Engineer: The target is a BFN domain-containing protein from the Asgard group, possibly just one domain of it: MKPLLDYDFEVGPVVIDKEGATSAIILHLTPGEPVVFPAEFVADIGEKAGLVVMHHKDRVVKIFPVANEDIYLLRIEISDLSRNFLKQLNFAFNDAKLSDIIFTTGVCLRGERCYYECYFIPDQLVVTLNELEDSLKKIPGVSRVVLKKVS

The starting design is a 71-residue minibinder: GIVPVDVEAVNDGVTVRALVPAEVSDNEDERTLNMVVFESDGKRYRMFVVAFRENGEVKTDADVEYIGDAQ

The predicted pose of the binder on its target:
Amino acid sequence: MKPLLDYDFEVGPVVIDKEGATSAIILHLTPGEPVVFPAEFVADIGEKAGLVVMHHKDRVVKIFPVANEDIYLLRIEISDLSRNFLKQLNFAFNDAKLSDIIFTTGVCLRGERCYYECYFIPDQLVVTLNELEDSLKKIPGVSRVVLKKVS
Amino acid sequence: GIVPVDVEAVNDGVTVRALVPAEVSDNEDERTLNMVVFESDGKRYRMFVVAFRENGEVKTDADVEYIGDAQ
Repeated sequence: MKPLLDYDFEVGPVVIDKEGATSAIILHLTPGEPVVFPAEFVADIGEKAGLVVMHHKDRVVKIFPVANEDIYLLRIEISDLSRNFLKQLNFAFNDAKLSDIIFTTGVCLRGERCYYECYFIPDQLVVTLNELEDSLKKIPGVSRVVLKKVS
Repeated sequence: GIVPVDVEAVNDGVTVRALVPAEVSDNEDERTLNMVVFESDGKRYRMFVVAFRENGEVKTDADVEYIGDAQ
């Protein structure tokens, strides 16, 4: 039986199978041109905005639906990953009441520097952003703290 | 890649356990710092987990903190 792979195919409406665990399409990515998702994908998300994160190590783009766009990146550059550092990091987050994290990642890059990053909305905090930054800078093993709003 | 790692840690005399989807590198010089918030026995916890390989085996070092009661 010969395959039908060489017949002319028609580009019709995208059919989304919502009965499975996933739906998938192929989108072509052209630098400088917008990427357009099917309306059905966007409608199922239920939010008008998304935090778009490029995870450079894996070459993956993630989109996190958000209702609140006041989102900050916290990056902590670390010279010493120790049990004591982890404990003091936990204490600093708890003291600030920073618990609802949109996305987080952390890695040491091949003997260079280590970092921890998280994305969060600051309305959960019981301290100012400056106070959070200052408390993290005091942790032994921290070489730099970057705290900036996502635009 | 992402590997589910079974991690135990002690907080204030209580042992808590979480299955952490941790990034673990085949390069044994590389460490990852992972975080999970989870519920155990009506309480919420935050666990930071460093994951790495040593002699081919996955190793972890972790700290866990109570962060409130479950919703």

How does it sit?

Analyst: Its third strand pairs with a target strand through backbone hydrogen bonds at the target's Gly106 and Cys108. Its fourth and fifth strands lie against the target helix bearing Arg83, Leu86, Asn90 and Phe93. Every structure and binding effect we discuss is computed, not measured. Each mutant is compared with the best design so far, the template.

Engineer: The binder's Arg46 hydrogen-bonds to the target backbone at Asn90 and Leu98 and rests on Phe93. Does Arg46Phe reduce affinity?

Analyst: Yes, predicted affinity decreases, and no reliable pose emerges. A phenyl ring cannot donate those hydrogen bonds, which probably explains the loss.

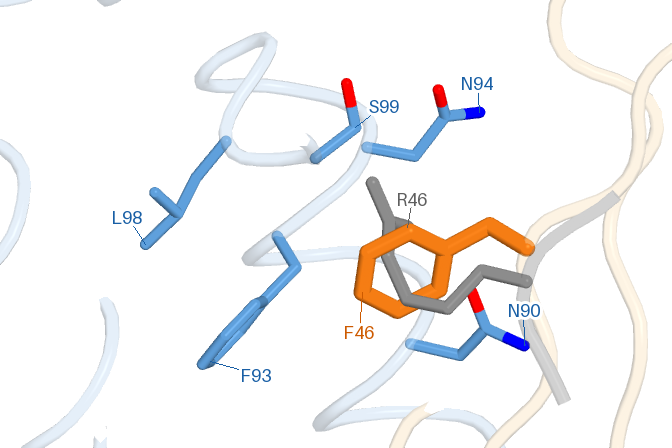
Arg46Phe near the target's Asn90, Phe93 and Leu98, with the old side chain gray, the new one orange and target residues blue. Throughout, dashed lines are the polar contacts of just the one model drawn; some don't hold up in repeat predictions, and the text doesn't count them.

Engineer: The binder's Glu65 lies against the target's Asn90 and Asn94. Is binding stronger or weaker with Glu65Val?

Analyst: Stronger, in the prediction, so this becomes the template. Valine keeps both contacts, and the target's Asn94 gains hydrogen bonds to the binder's Arg46 and Tyr66 backbone. A branched, uncharged residue may steady the strand.

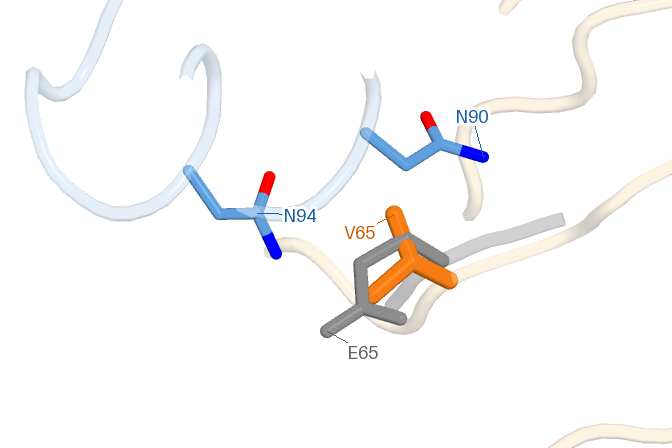
Glu65Val beside the target's Asn90 and Asn94.

Engineer: The binder's Asp29 has a salt bridge and backbone bond with the target's Arg110. The binder's Arg31, near that same positive charge, pairs with the target's Cys108. Does Asp29Val with Arg31Asn bind more tightly?

Analyst: No, modelled binding is weaker. The backbone bonds survive, but both the repulsion and the salt bridge disappear. The bridge may be worth more than the relief.

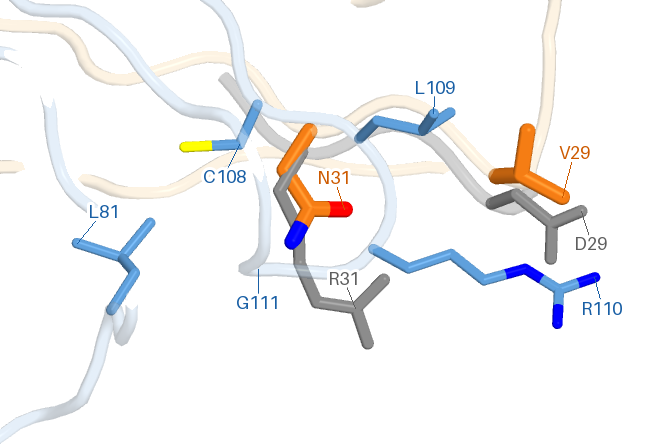
Asp29Val and Arg31Asn near the target's Cys108 and Arg110.

Engineer: The binder's Met35 touches the target's Ile101 and Thr104, while its Val37 has no steady contact. Do Met35Tyr and Val37Ile together reduce affinity?

Analyst: No, predicted affinity increases, and both carry forward. Tyrosine meets the target's Phe93 and Ile101 and hydrogen-bonds to the Ser99 backbone, while isoleucine grazes Ser99. The binder's Val65 and Tyr66 lose hold of the target's Asn94. A ring with a polar tip plausibly suits this mixed surface, though either change could be responsible.

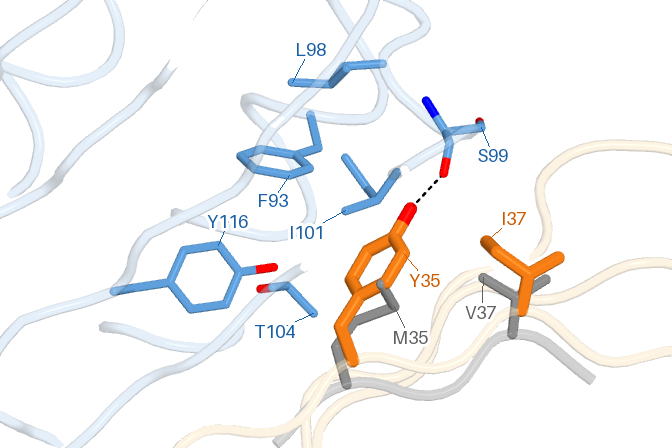
Met35Tyr and Val37Ile near the target's Phe93, Ser99 and Ile101.

Engineer: The binder's Leu33 pairs with the target's Gly106 and touches Tyr116, and its Gly68 makes no lasting contact. Stronger or weaker with Leu33Met and Gly68Glu?

Analyst: Stronger, as computed, and both join the template. Methionine keeps the old contacts and reaches the target's Leu81, Phe85 and Leu86. The lost Asn94 contacts return, and the binder's Tyr35 meets the target's Thr104. Glu68 stays clear of the target, so methionine's longer reach is the likelier cause, though it is not isolated.

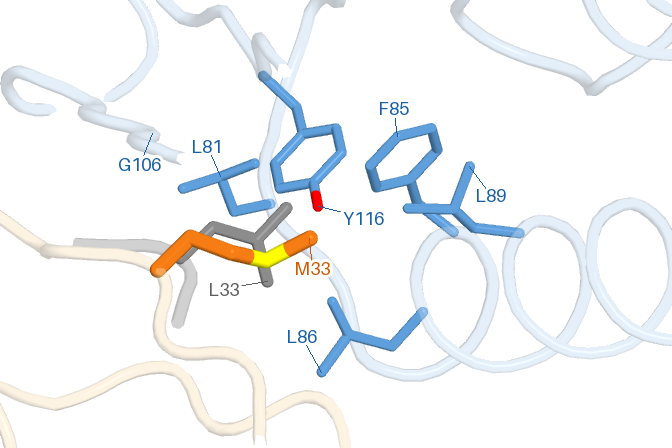
Leu33Met among the target's Leu81, Phe85, Leu86 and Tyr116.

Engineer: The binder's Ile37 only brushes the target's Ser99. Does Ile37Thr bind more tightly?

Analyst: No, predicted binding is much weaker. Threonine has no steady contact, but losing so light a touch hardly explains the drop.

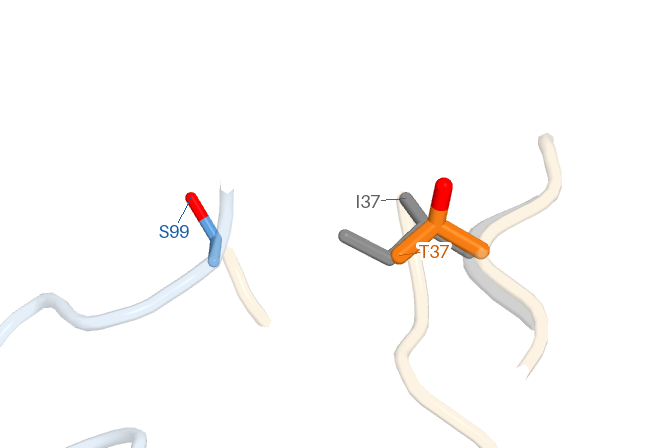
Ile37Thr beside the target's Ser99.

Engineer: The binder's Thr32 grazes the target's Gly106, and its Val64 grazes Asn90. Does Thr32Leu with Val64Tyr reduce affinity?

Analyst: Yes, predicted affinity falls sharply, with no dependable pose. The old contacts say little about why. One or both residues may support the binder's own sheet.

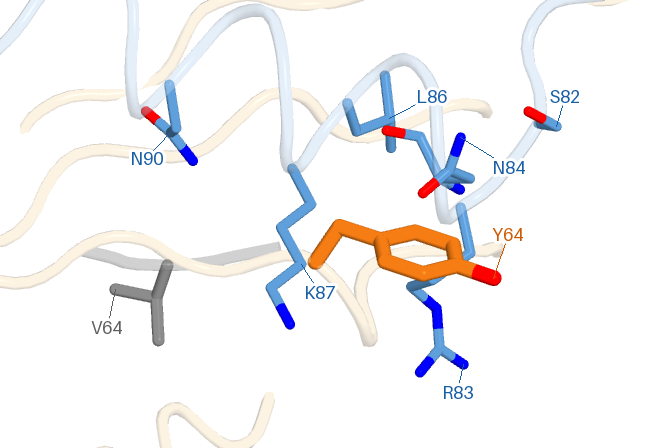
Val64Tyr, laid onto the template's pose, near the target's Leu86, Lys87 and Asn90.

Engineer: The binder's Asp29 bridges to the target's Arg110. Its Tyr35 touches the target's Phe93, Ile101 and Thr104 and bonds to Ser99. Stronger or weaker with Asp29Glu and Tyr35His?

Analyst: Much weaker, in the model. Glutamate keeps the backbone bond but loses the salt bridge, despite its charge. Histidine hydrogen-bonds to the target's Tyr116 instead of Ser99, and the binder loses packing on the target's Leu81 and Leu86. Side-chain length may matter at either position.

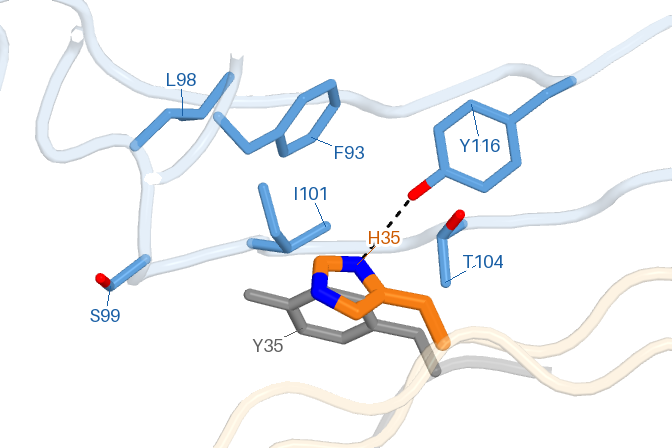
Tyr35His near the target's Phe93, Ser99, Ile101 and Tyr116.

Engineer: The binder's Phe48 nestles among the target's Leu86, Leu89, Asn90, Phe93 and Tyr116. Its Ala62 backbone bonds to the target's Arg83. Does Phe48Ile with Ala62Gly bind more tightly?

Analyst: No, computed binding is far weaker, and the pose is uncertain. Isoleucine may underfill the pocket, and glycine may loosen the strand.

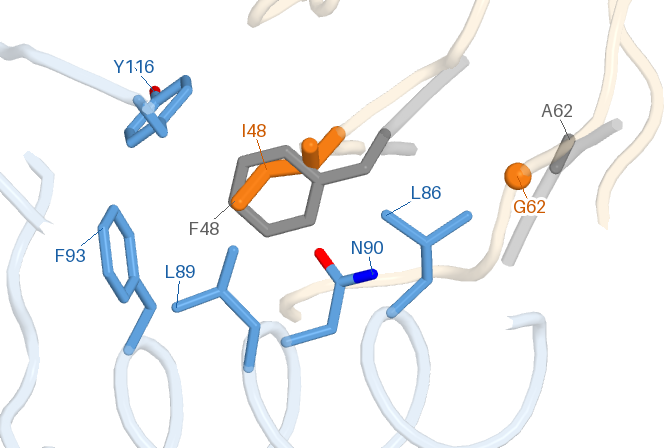
Phe48Ile and Ala62Gly, with the target's Leu86, Leu89, Phe93 and Tyr116.

Engineer: The binder's Arg46 now bonds to the target's Asn94, Leu98 and Ser99, and its Val64 still brushes Asn90. Does Arg46Leu with Val64Ser reduce affinity?

Analyst: Yes, predicted affinity drops steeply, and the binder finds no convincing placement. Leucine, like phenylalanine, cannot supply arginine's hydrogen bonds, though serine could contribute too.

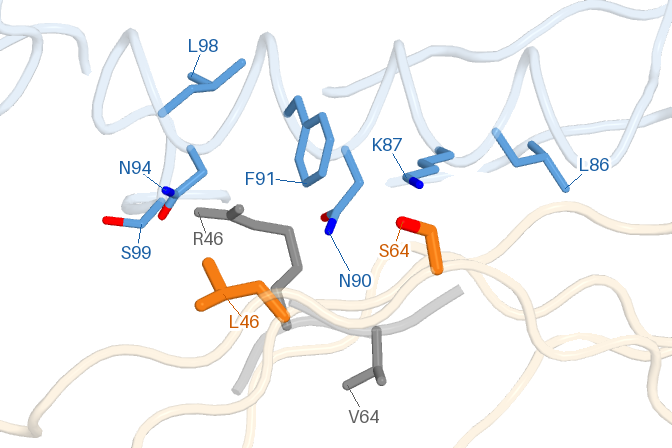
Arg46Leu and Val64Ser near the target's Asn90, Asn94, Leu98 and Ser99.

Engineer: The binder's Arg46, with those bonds, and Phe48, in its pocket, both touch the target's Phe93. Stronger or weaker with Arg46Tyr and Phe48Tyr?

Analyst: Far weaker, by prediction, with no trustworthy pose. One hydroxyl is unlikely to replace arginine's network, and the other may be unwelcome in a largely hydrophobic pocket.

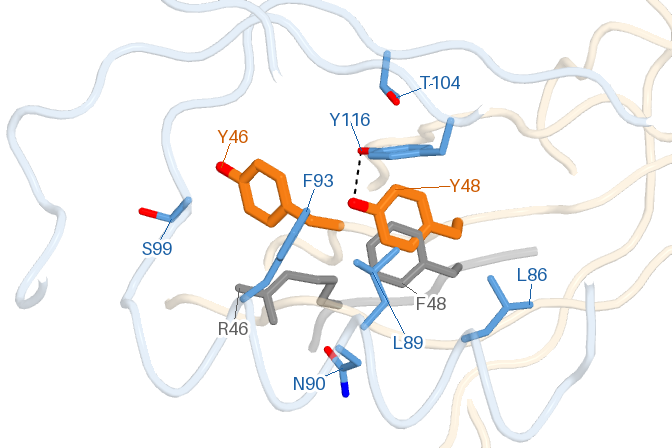
Arg46Tyr and Phe48Tyr near the target's Leu89, Phe93, Ser99 and Tyr116.

Engineer: The binder's Tyr35 bonds to the target's Ser99, and its Ala62 backbone to Arg83. Does Tyr35Phe with Ala62Phe bind more tightly?

Analyst: No, modelled binding is much weaker. The binder's Phe35 packs against the target's Phe93, Ser99, Ile101 and Tyr116 but makes no hydrogen bond, while Phe62 keeps its backbone bond. The missing hydroxyl is a suspect, as is the added bulk at 62.

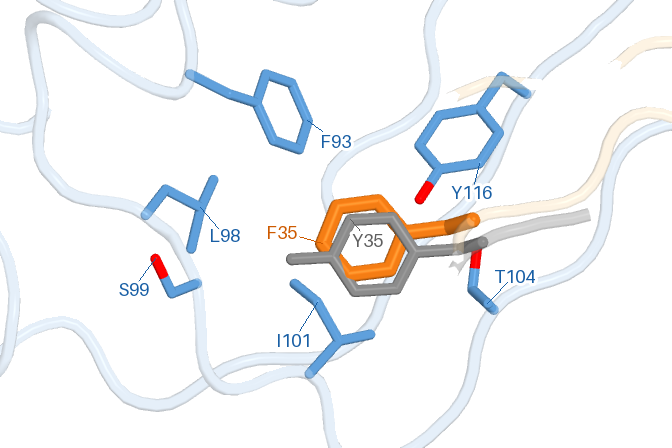
Tyr35Phe near the target's Phe93, Ser99, Ile101 and Tyr116.

Engineer: The binder's Val65 rests on the target's Asn90 and Asn94. Does Val65Ile reduce affinity?

Analyst: No, predicted affinity increases, making this the template. Isoleucine keeps both contacts and adds the target's Phe91. Its extra carbon apparently extends the packing while preserving the branching that suits a strand.

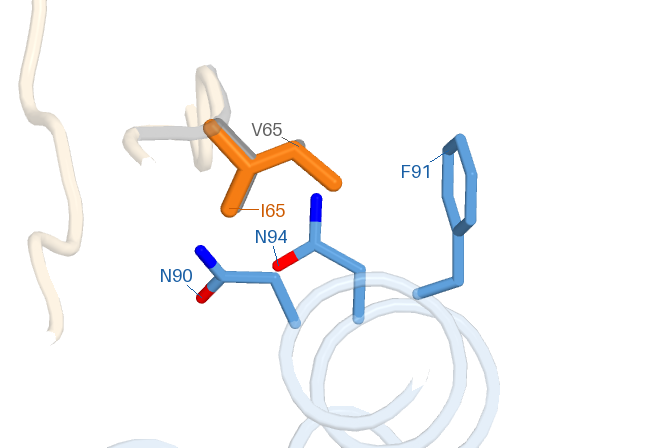
Val65Ile beside the target's Asn90, Phe91 and Asn94.

Engineer: The binder's Asp63 touches the target's Leu86 and Lys87 and bonds to Asn90 through both side chain and backbone. Its Ile65 covers the target's Asn90, Phe91 and Asn94. Stronger or weaker with Asp63Phe and Ile65Leu?

Analyst: Much weaker, as computed, and no pose is reliable. Phenylalanine cannot make the side-chain bond, and leucine branches farther from the backbone. Either could matter.

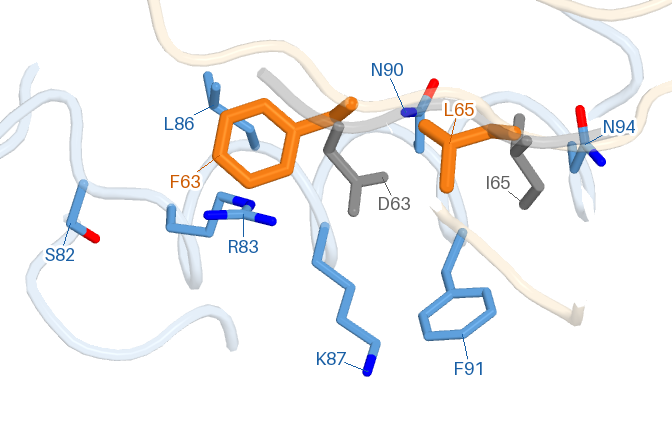
Asp63Phe and Ile65Leu, laid onto the template's pose, near the target's Lys87, Asn90 and Phe91.

Engineer: Take the binder's Asp63 alone, doubly bonded to the target's Asn90. Does Asp63Gln bind more tightly?

Analyst: No, predicted binding is far weaker. Glutamine keeps the backbone bond and adds contact with the target's Arg83, but the side-chain bond to Asn90 goes. The binder's Glu23 also nears the target's like-charged Asp58. A short acid probably fits best beside this positively charged stretch of helix.

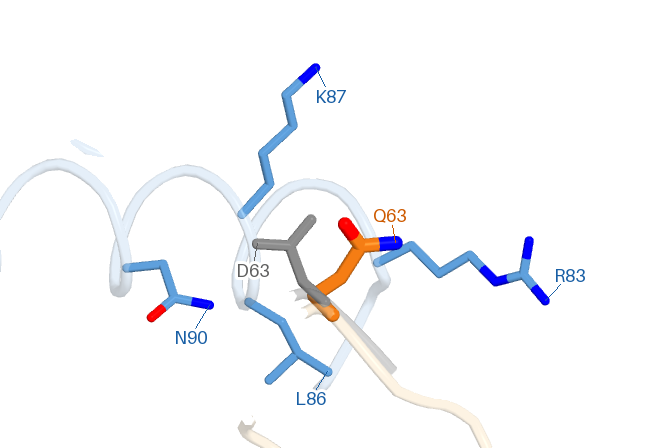
Asp63Gln near the target's Arg83, Lys87 and Asn90.

Engineer: The binder's Met33 contacts the target's Leu81, Leu86, Gly106 and Tyr116, and its Ile37 now rests on Ser99. Does Met33Glu with Ile37Met reduce affinity?

Analyst: Yes, computed affinity falls greatly, leaving no credible pose. Burying a charge among leucines is probably costly, though the change at 37 may share the blame.

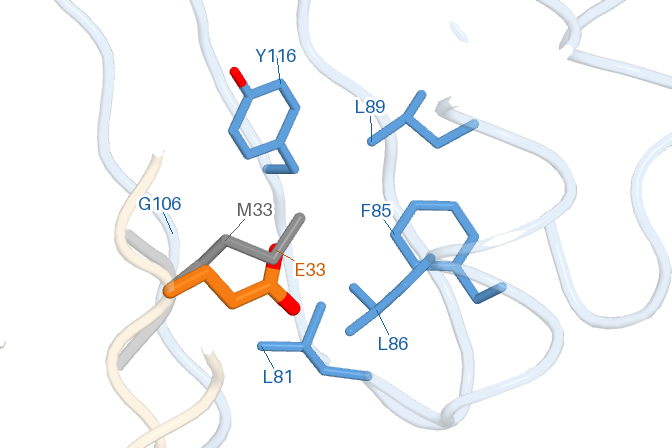
Met33Glu, laid onto the template's pose, among the target's Leu81, Leu86 and Tyr116.

Engineer: The binder's Asn27, in a loop, just reaches the target's Leu109. Stronger or weaker with Asn27Met?

Analyst: Far weaker, in the prediction, with the placement in doubt. That faint contact does not explain it. Asparagine might help shape the loop.

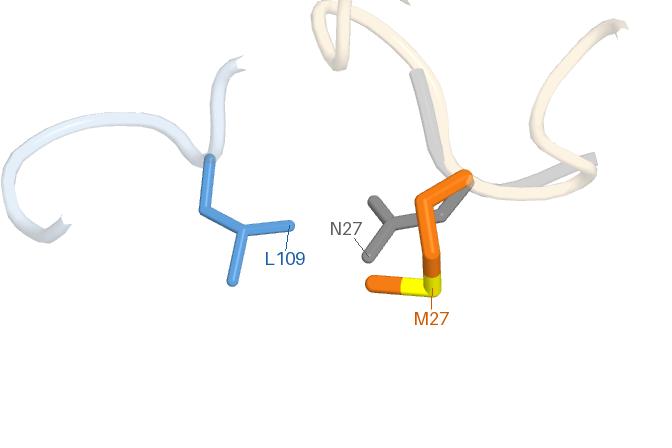
Asn27Met beside the target's Leu109.

Engineer: The binder's Ile37 touches the target's Ser99, and its Phe48 sits against Leu86, Leu89, Phe93 and Tyr116. Does Ile37Met with Phe48Met bind more tightly?

Analyst: No, modelled binding is much weaker, without a dependable pose. A flexible chain may poorly replace the flat ring, and position 37 also loses its branching.

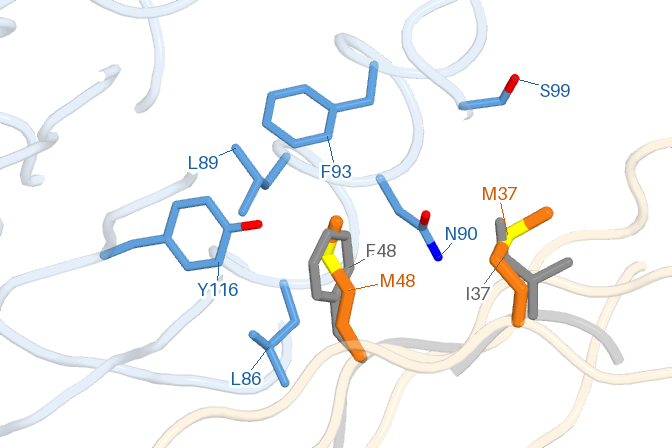
Ile37Met and Phe48Met near the target's Leu89, Phe93, Ser99 and Tyr116.

Engineer: The binder's Val64 only skims the target's Asn90. Does Val64Asp reduce affinity?

Analyst: Yes, predicted affinity drops heavily, and no clear pose remains. The contacts do not account for it. As tyrosine and serine here also accompany large losses, valine may stabilize the binder's fold.

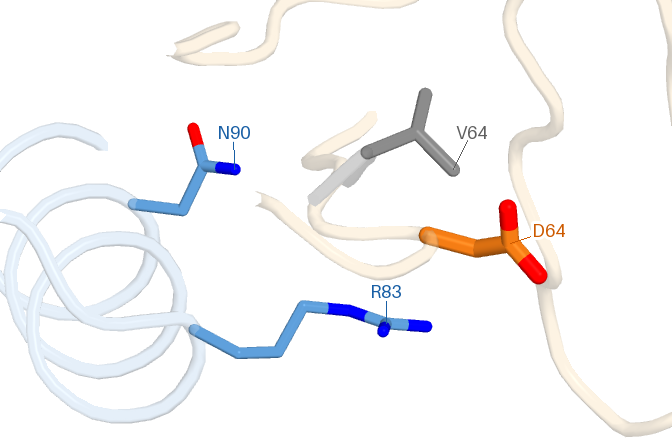
Val64Asp, laid onto the template's pose, near the target's Arg83 and Asn90.

Engineer: Which design comes out best overall?

Analyst: The one carrying Leu33Met, Met35Tyr, Val37Ile, Glu65Ile and Gly68Glu: GIVPVDVEAVNDGVTVRALVPAEVSDNEDERTMNYVIFESDGKRYRMFVVAFRENGEVKTDADVIYIEDAQ

It is predicted to bind far better than the starting design, with a confidently modelled interface.

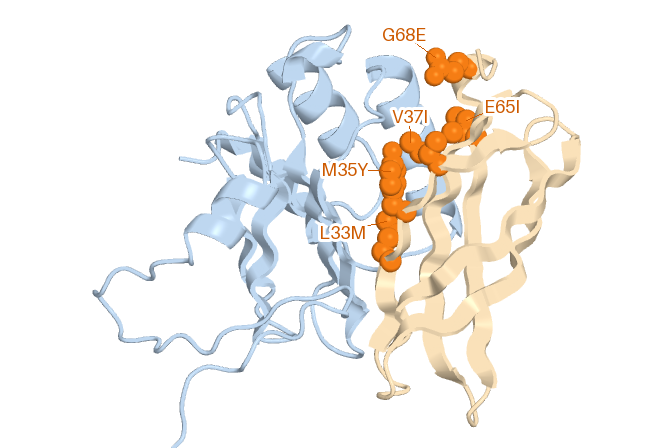
The whole final complex, with the target pale blue, the binder pale orange and side chains that differ from the start as orange spheres.

Engineer: What does this target want from a binder?

Analyst: The predictions favor a strand paired with the target's Gly106, Cys108 and Arg110, with hydrophobic packing alongside. That means a long nonpolar chain at binder position 33, reaching the target's Leu81 and Leu86, and a phenyl ring at 48, against Leu89, Phe93 and Tyr116. Isoleucine at 65 suits the target's Phe91.

Around these, they favor precise polar partners: the binder's Arg46 for the target's Asn90, Asn94, Leu98 and Ser99, Asp63 for Asn90, Tyr35 for the Ser99 backbone, and Asp29 for Arg110. The evidence at binder positions 29, 33, 35 and 48 comes only from paired changes, so it is less certain.

They disfavor trading those hydrogen bonds for bulk, lengthening the aspartates, or putting charge in the hydrophobic patch. They also favor keeping the binder's Asn27, Ile37 and Val64, where single changes bring large predicted losses despite little contact with the target.